# Substitutions in a minibinder against a Paeniclostridium sordellii zinc ribbon protein

The target was a zinc ribbon domain-containing protein from Paeniclostridium sordellii.

Target sequence: MSINCKNCKKTISEDSKFCFNCGVKIEKDVINENDEVLKFCDANMGFTKGQLYAYSDRIEFVSKKVIKKMYYYNLKKVKKSFGVIDLKTIEGENESFSVEDNVDEWINLLMIE

Starting binder sequence: MSEDEAKMMVAEWAPIMLRSKDPEAVYRMFDERLKKMGVSKKDRKFISNALAATYFQLEAENN

Structure prediction before any mutation:
Amino acid sequence: MSINCKNCKKTISEDSKFCFNCGVKIEKDVINENDEVLKFCDANMGFTKGQLYAYSDRIEFVSKKVIKKMYYYNLKKVKKSFGVIDLKTIEGENESFSVEDNVDEWINLLMIE
Amino acid sequence: MSEDEAKMMVAEWAPIMLRSKDPEAVYRMFDERLKKMGVSKKDRKFISNALAATYFQLEAENN
Repeated sequence: MSINCKNCKKTISEDSKFCFNCGVKIEKDVINENDEVLKFCDANMGFTKGQLYAYSDRIEFVSKKVIKKMYYYNLKKVKKSFGVIDLKTIEGENESFSVEDNVDEWINLLMIE
Repeated sequence: MSEDEAKMMVAEWAPIMLRSKDPEAVYRMFDERLKKMGVSKKDRKFISNALAATYFQLEAENN
């Protein structure tokens, strides 16, 4: 039996974990852990003060000005330099954060792939 | 030091850091300059981290 991808409408196998056409995760009987906060801390994105949250599939930087979501599957490079965590996405976007927490723990979380 | 003054210094120093043979040395000089200006340790850490973030953004734009 087949199902339609909710994102791109392509017909895919009901056993699919990811859509072969658009790459989104196919949700069915999986326990949704995406909203559980695994780790969080005070953080800065440049001069913007906020908080960094880690979820099972992404991190989010949350401030009064902006909410930035960064999904692990989109990350190409993660490195620590000059006291900041530097992230580059597959699409070429760059984001840098300083954390008020153990930087190595955050790096290890982001580099699990 | 005001936030506007800090932003101006970061904007001035980030390109210098980008073009330096030794970006770590420039980063330390920036911190020392803030210290001589009487900037607190907490504020120096915040501003220096903003310098690093700006430096990486410039690096990404110039590649």

All structures and binding effects described here were computed, not measured.

## 1. F56M

The first variant carried F56M in binder helix 3, where the phenylalanine lay against target K79, S81, F82, V84 and D86. Predicted affinity was essentially unchanged, and the starting design remained the reference. Methionine retained S81, V84 and D86, while the hydrogen bond from binder Y27 to the target F82 backbone disappeared. An aromatic ring thus seemed dispensable at position 56.

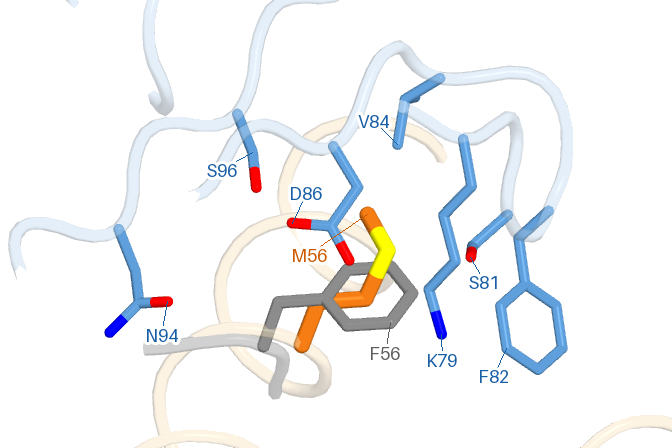
Binder F56M near target S81, F82, V84 and D86, with the old side chain in gray, the new one in orange and target residues in blue. Dashes in these pictures mark polar contacts in a single prediction; some don't hold up in repeat predictions, and the text doesn't count them.

## 2. A6L

A6L enlarged a helix 1 alanine that contacted target F47. Predicted affinity decreased sharply, and the substitution was dropped. The variant could not be placed reliably on the target, so its contacts were unknown. Leucine may have been too bulky for the space beside the F47 ring.

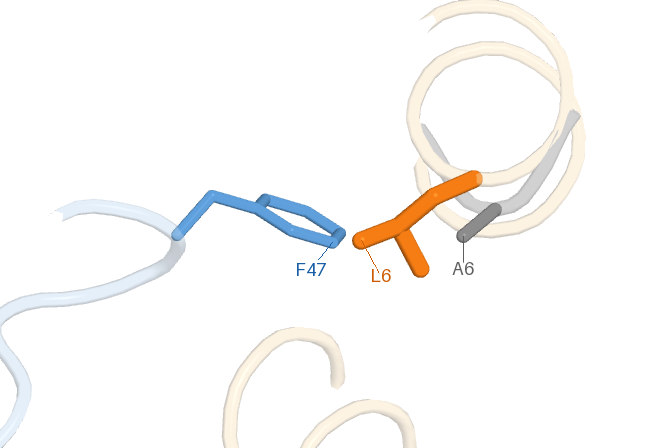
Binder A6L beside target F47, with the variant superimposed on the reference pose.

## 3. F56L

F56L replaced the helix 3 ring that spanned target K79, S81, F82, V84 and D86. This variant outperformed the reference in silico by a wide margin and took its place. Leucine touched only S81 and D86, and binder A50 lost contact with target G46. These reduced contacts did not explain the result, although a compact, branched side chain may have seated the helix better than either phenylalanine or methionine.

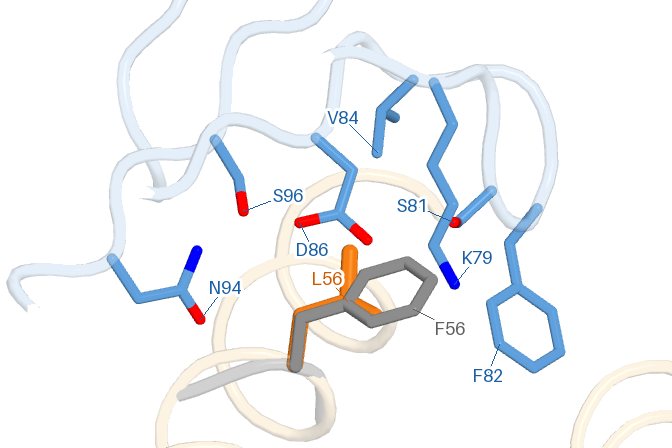
Binder F56L with target S81, F82, V84, D86 and neighboring residues.

## 4. Y55W

In helix 3, Y55W altered a tyrosine resting on target F82. The result was a predicted loss, so tyrosine was retained. Tryptophan still contacted F82, leaving no evident cause; its larger ring system possibly fitted less well or lacked a useful hydroxyl.

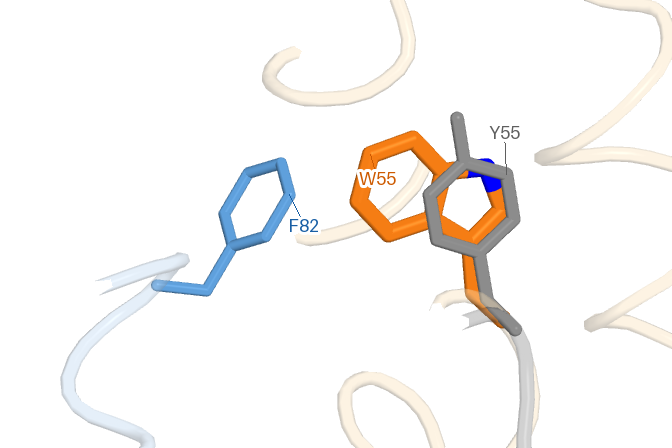
Binder Y55W next to target F82.

## 5. E24D

E24D shortened a helix 2 glutamate that also lay against target F82. The variant was level with the reference by the score and was not adopted. Aspartate kept the charge but only grazed the ring, suggesting that this contact contributed little.

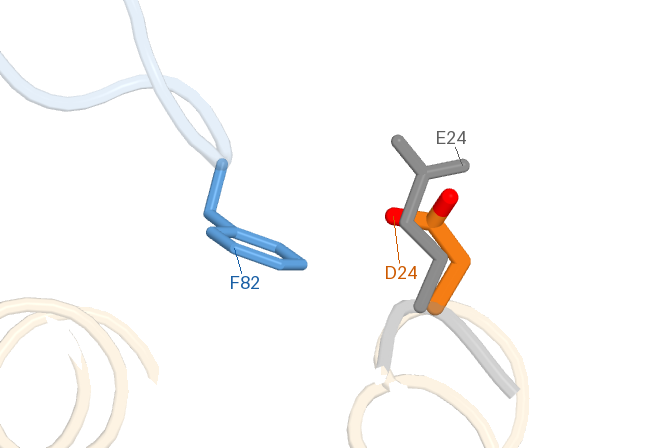
Binder E24D and target F82.

## 6. A50R

A50R placed a long, charged side chain in helix 3, where alanine had touched target F47. It was predicted to diminish binding severely and was discarded. No dependable binding arrangement emerged. Alanine probably allowed the helix to approach the F47 loop closely, leaving little room for arginine or for water around its charge.

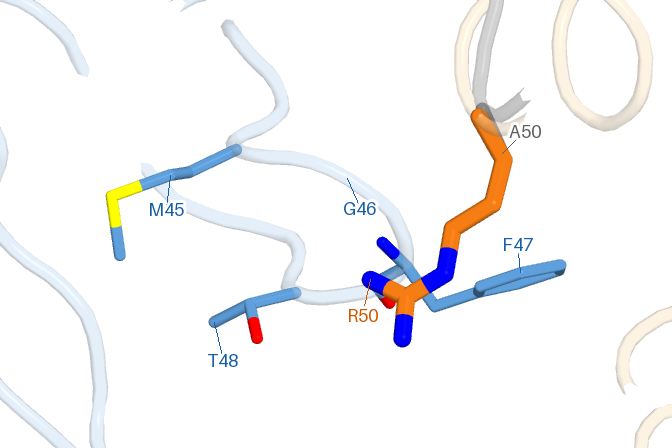
Binder A50R overlaid on the reference pose, with target M45, G46, F47 and T48.

## 7. N49D

N49D introduced a negative charge in helix 3, at an asparagine contacting target V84 and S98. Predicted affinity increased, making F56L/N49D the reference. Aspartate preserved both contacts and added a hydrogen bond to S98. Binder K45 also formed new hydrogen bonds to target S98 and the V99 backbone. The carboxylate was likely a better acceptor for the serine hydroxyl, and may have helped orient the lysine one helical turn away.

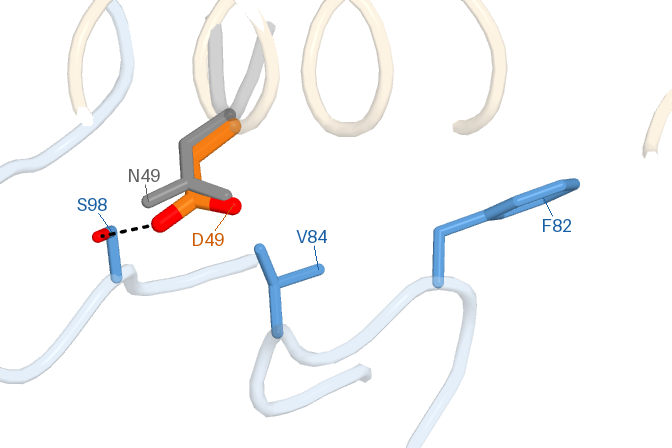
Binder N49D with target F82, V84 and S98.

## 8. A60S

Near the end of helix 3, A60S added a hydroxyl to an alanine touching target N94. Neither a gain nor a loss was predicted, and alanine stayed. Serine maintained the contact without gaining a hydrogen bond, so either small residue appeared adequate.

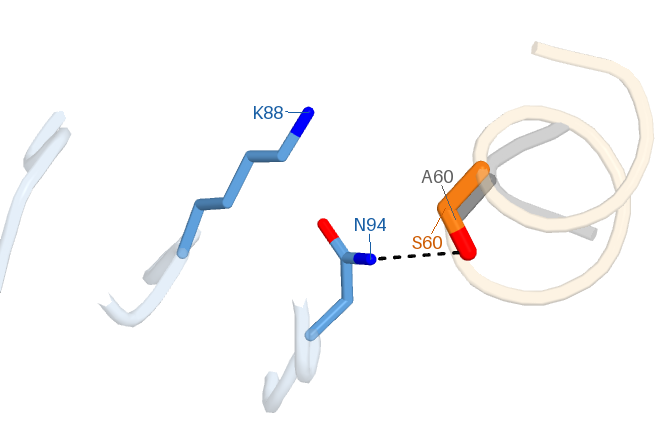
Binder A60S near target K88 and N94.

## 9. F46W

F46W expanded a helix 3 ring that met target N44, F47 and K49. The variant underperformed in silico and was set aside. Tryptophan kept only F47, and binder A6 lost its own contact with that residue. The larger ring presumably could not occupy the same niche and disturbed the neighboring packing.

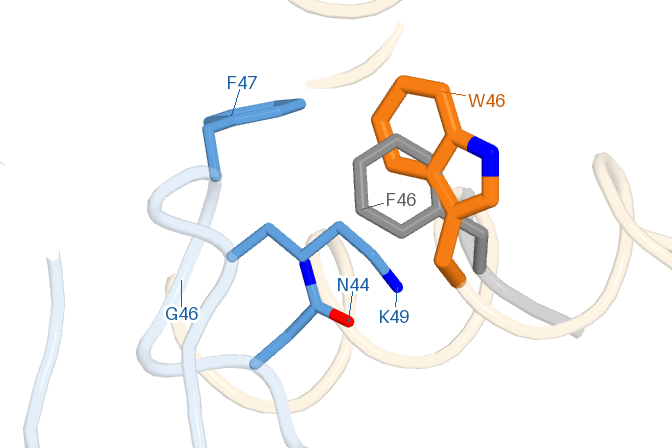
Binder F46W among target N44, G46, F47 and K49.

## 10. K7V

K7V exchanged a helix 1 lysine lying against target F47 for a short, nonpolar residue. Predicted binding held steady, and the reference was kept. Valine also reached F47, implying that the hydrocarbon portion of lysine, rather than its charge, had supplied the contact.

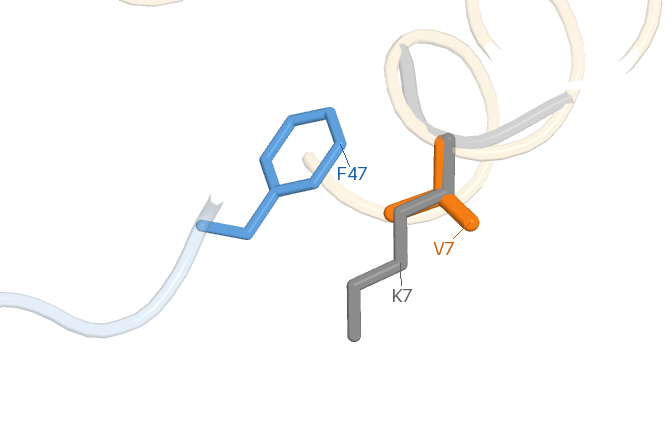
Binder K7V beside target F47.

## 11. K45R

K45R changed the helix 3 lysine that hydrogen-bonded to target S98 and the V99 backbone. This variant was inferior by the score and went no further. Arginine retained the V99 bond but lost the one to S98. Despite an equal charge, its flat guanidinium group apparently suited the two acceptors less well than the compact lysine amine.

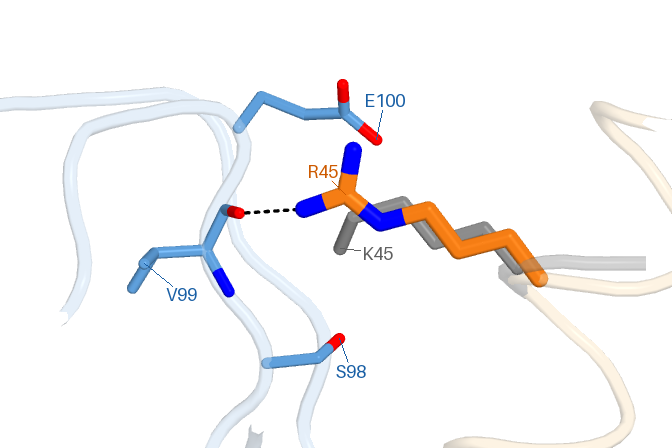
Binder K45R with target S98, V99 and E100.

## 12. Y55E

Y55E put an acidic residue in place of the helix 3 tyrosine that contacted target F82. A large predicted loss followed, and tyrosine was again retained. The position of the binder became too uncertain to assign contacts. Glutamate probably removed useful aromatic packing while bringing charge against a nonpolar ring. Since tryptophan had also fallen short, both ring character and shape seemed to matter.

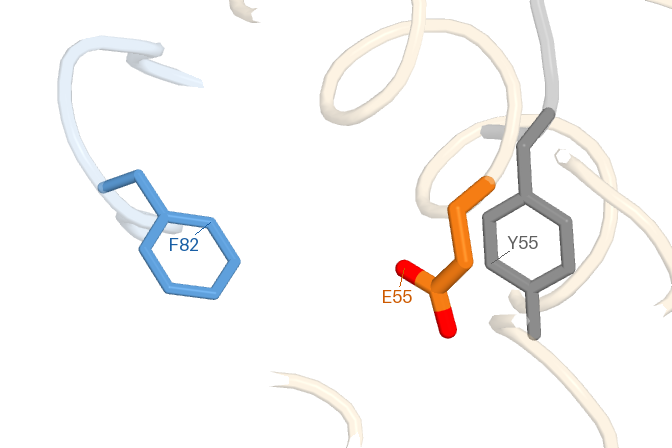
Binder Y55E next to target F82.

## 13. E24D

E24D was revisited in the F56L/N49D reference, where the helix 2 glutamate still met target F82. Again there was no appreciable change in predicted affinity, and glutamate remained. Aspartate made only marginal contact, reinforcing the inference that this side chain's reach was unimportant.

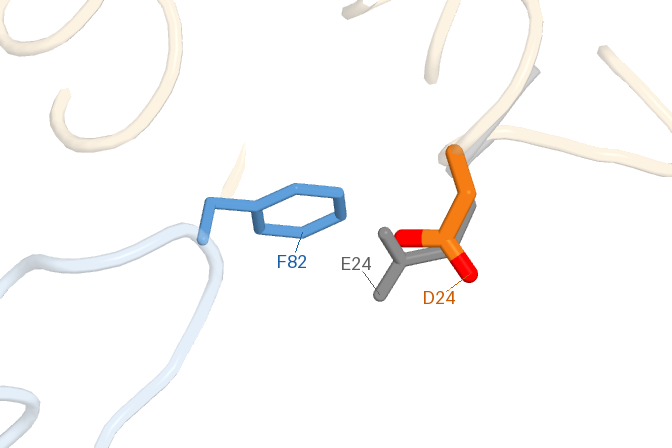
Binder E24D and target F82 in the F56L/N49D background.

## 14. E3I

Early in helix 1, E3I replaced a glutamate that only brushed target F47. The variant performed comparably in silico and was not carried forward. Isoleucine made fuller contact with the ring, but additional nonpolar packing at this probably peripheral site appeared to offer little.

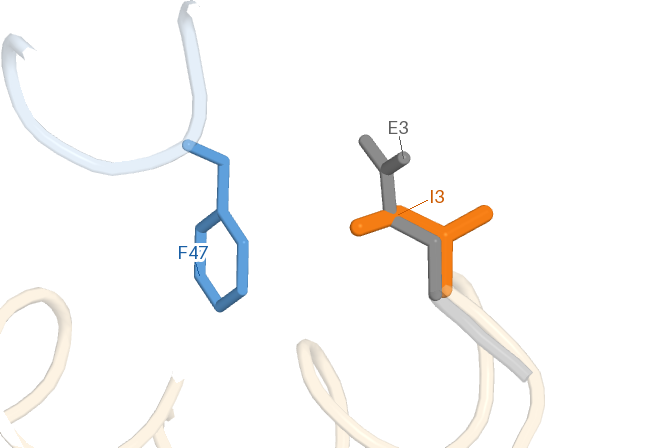
Binder E3I near target F47.

## 15. Y27L

Y27L removed a helix 2 tyrosine that lay against target F82 and hydrogen-bonded to its backbone. The score did not separate the variant from the reference, which was kept. Leucine preserved the F82 contact without the hydrogen bond, and binder A52 lost contact with target V84. As with F56M, losing this bond carried no evident predicted cost, suggesting that nonpolar contact sufficed.

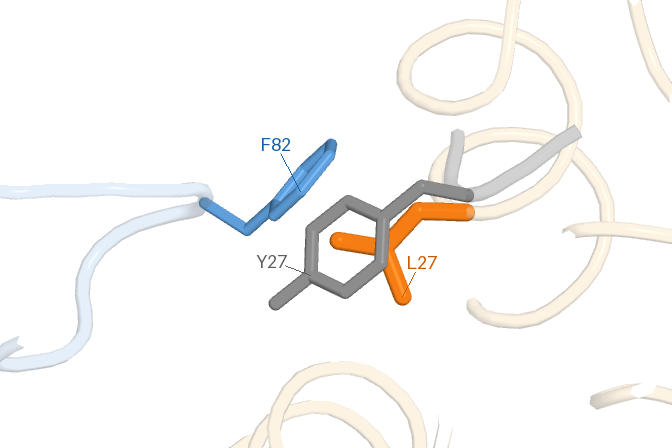
Binder Y27L beside target F82.

## 16. A53M

A53M lengthened a helix 3 alanine that scarcely reached target G46 and S96. The substitution was predicted to boost binding and was adopted. Methionine contacted target N44, M45, G46, V84, S96, F97 and S98. Its flexible, nonpolar chain likely filled space left vacant over the target strands, room that A6 and A50 seemed to lack.

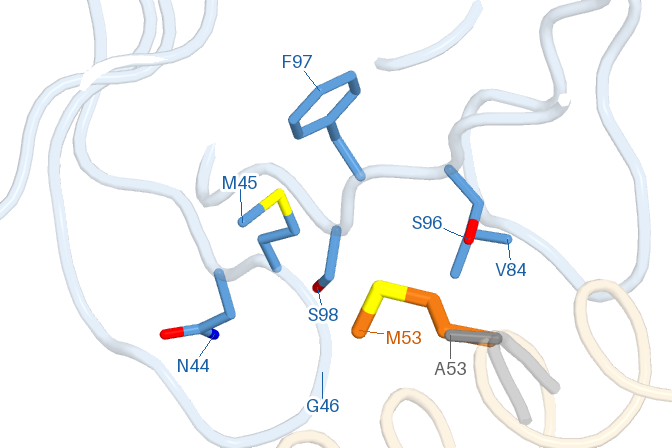
Binder A53M among target N44, M45, G46, V84, S96, F97 and S98.

## Final design and target preferences

The best design, N49D/A53M/F56L, was far superior to the starting binder by the score, and its interface was modelled with confidence.

Final binder sequence: MSEDEAKMMVAEWAPIMLRSKDPEAVYRMFDERLKKMGVSKKDRKFISDALAMTYLQLEAENN

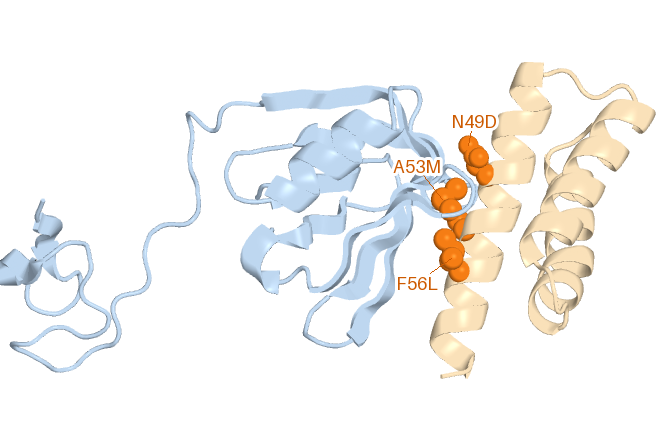
The final complex, with the target in pale blue, the binder in pale orange and the substituted side chains as orange spheres.

The predictions favored an interface carried by binder helix 3, lying across the target strands between two loop phenylalanines. Around target F47, they preferred phenylalanine at binder position 46 and small alanines at 6 and 50. Against target F82, they preferred tyrosine at 55. On the strands, they favored a long, flexible nonpolar residue at 53, leucine at 56, and polar D49 and K45 to hydrogen-bond with target S98 and, through the lysine, the V99 backbone.

Binder positions 3, 7, 24, 27 and 60 tolerated the substitutions tested without predicted benefit. The predictions argued against bulk at 6 or 50, acidic replacement of Y55, tryptophan at 46 or 55, and arginine at 45. Overall, they rewarded side chains matched to the available space and hydrogen-bond geometry, rather than simply larger ones.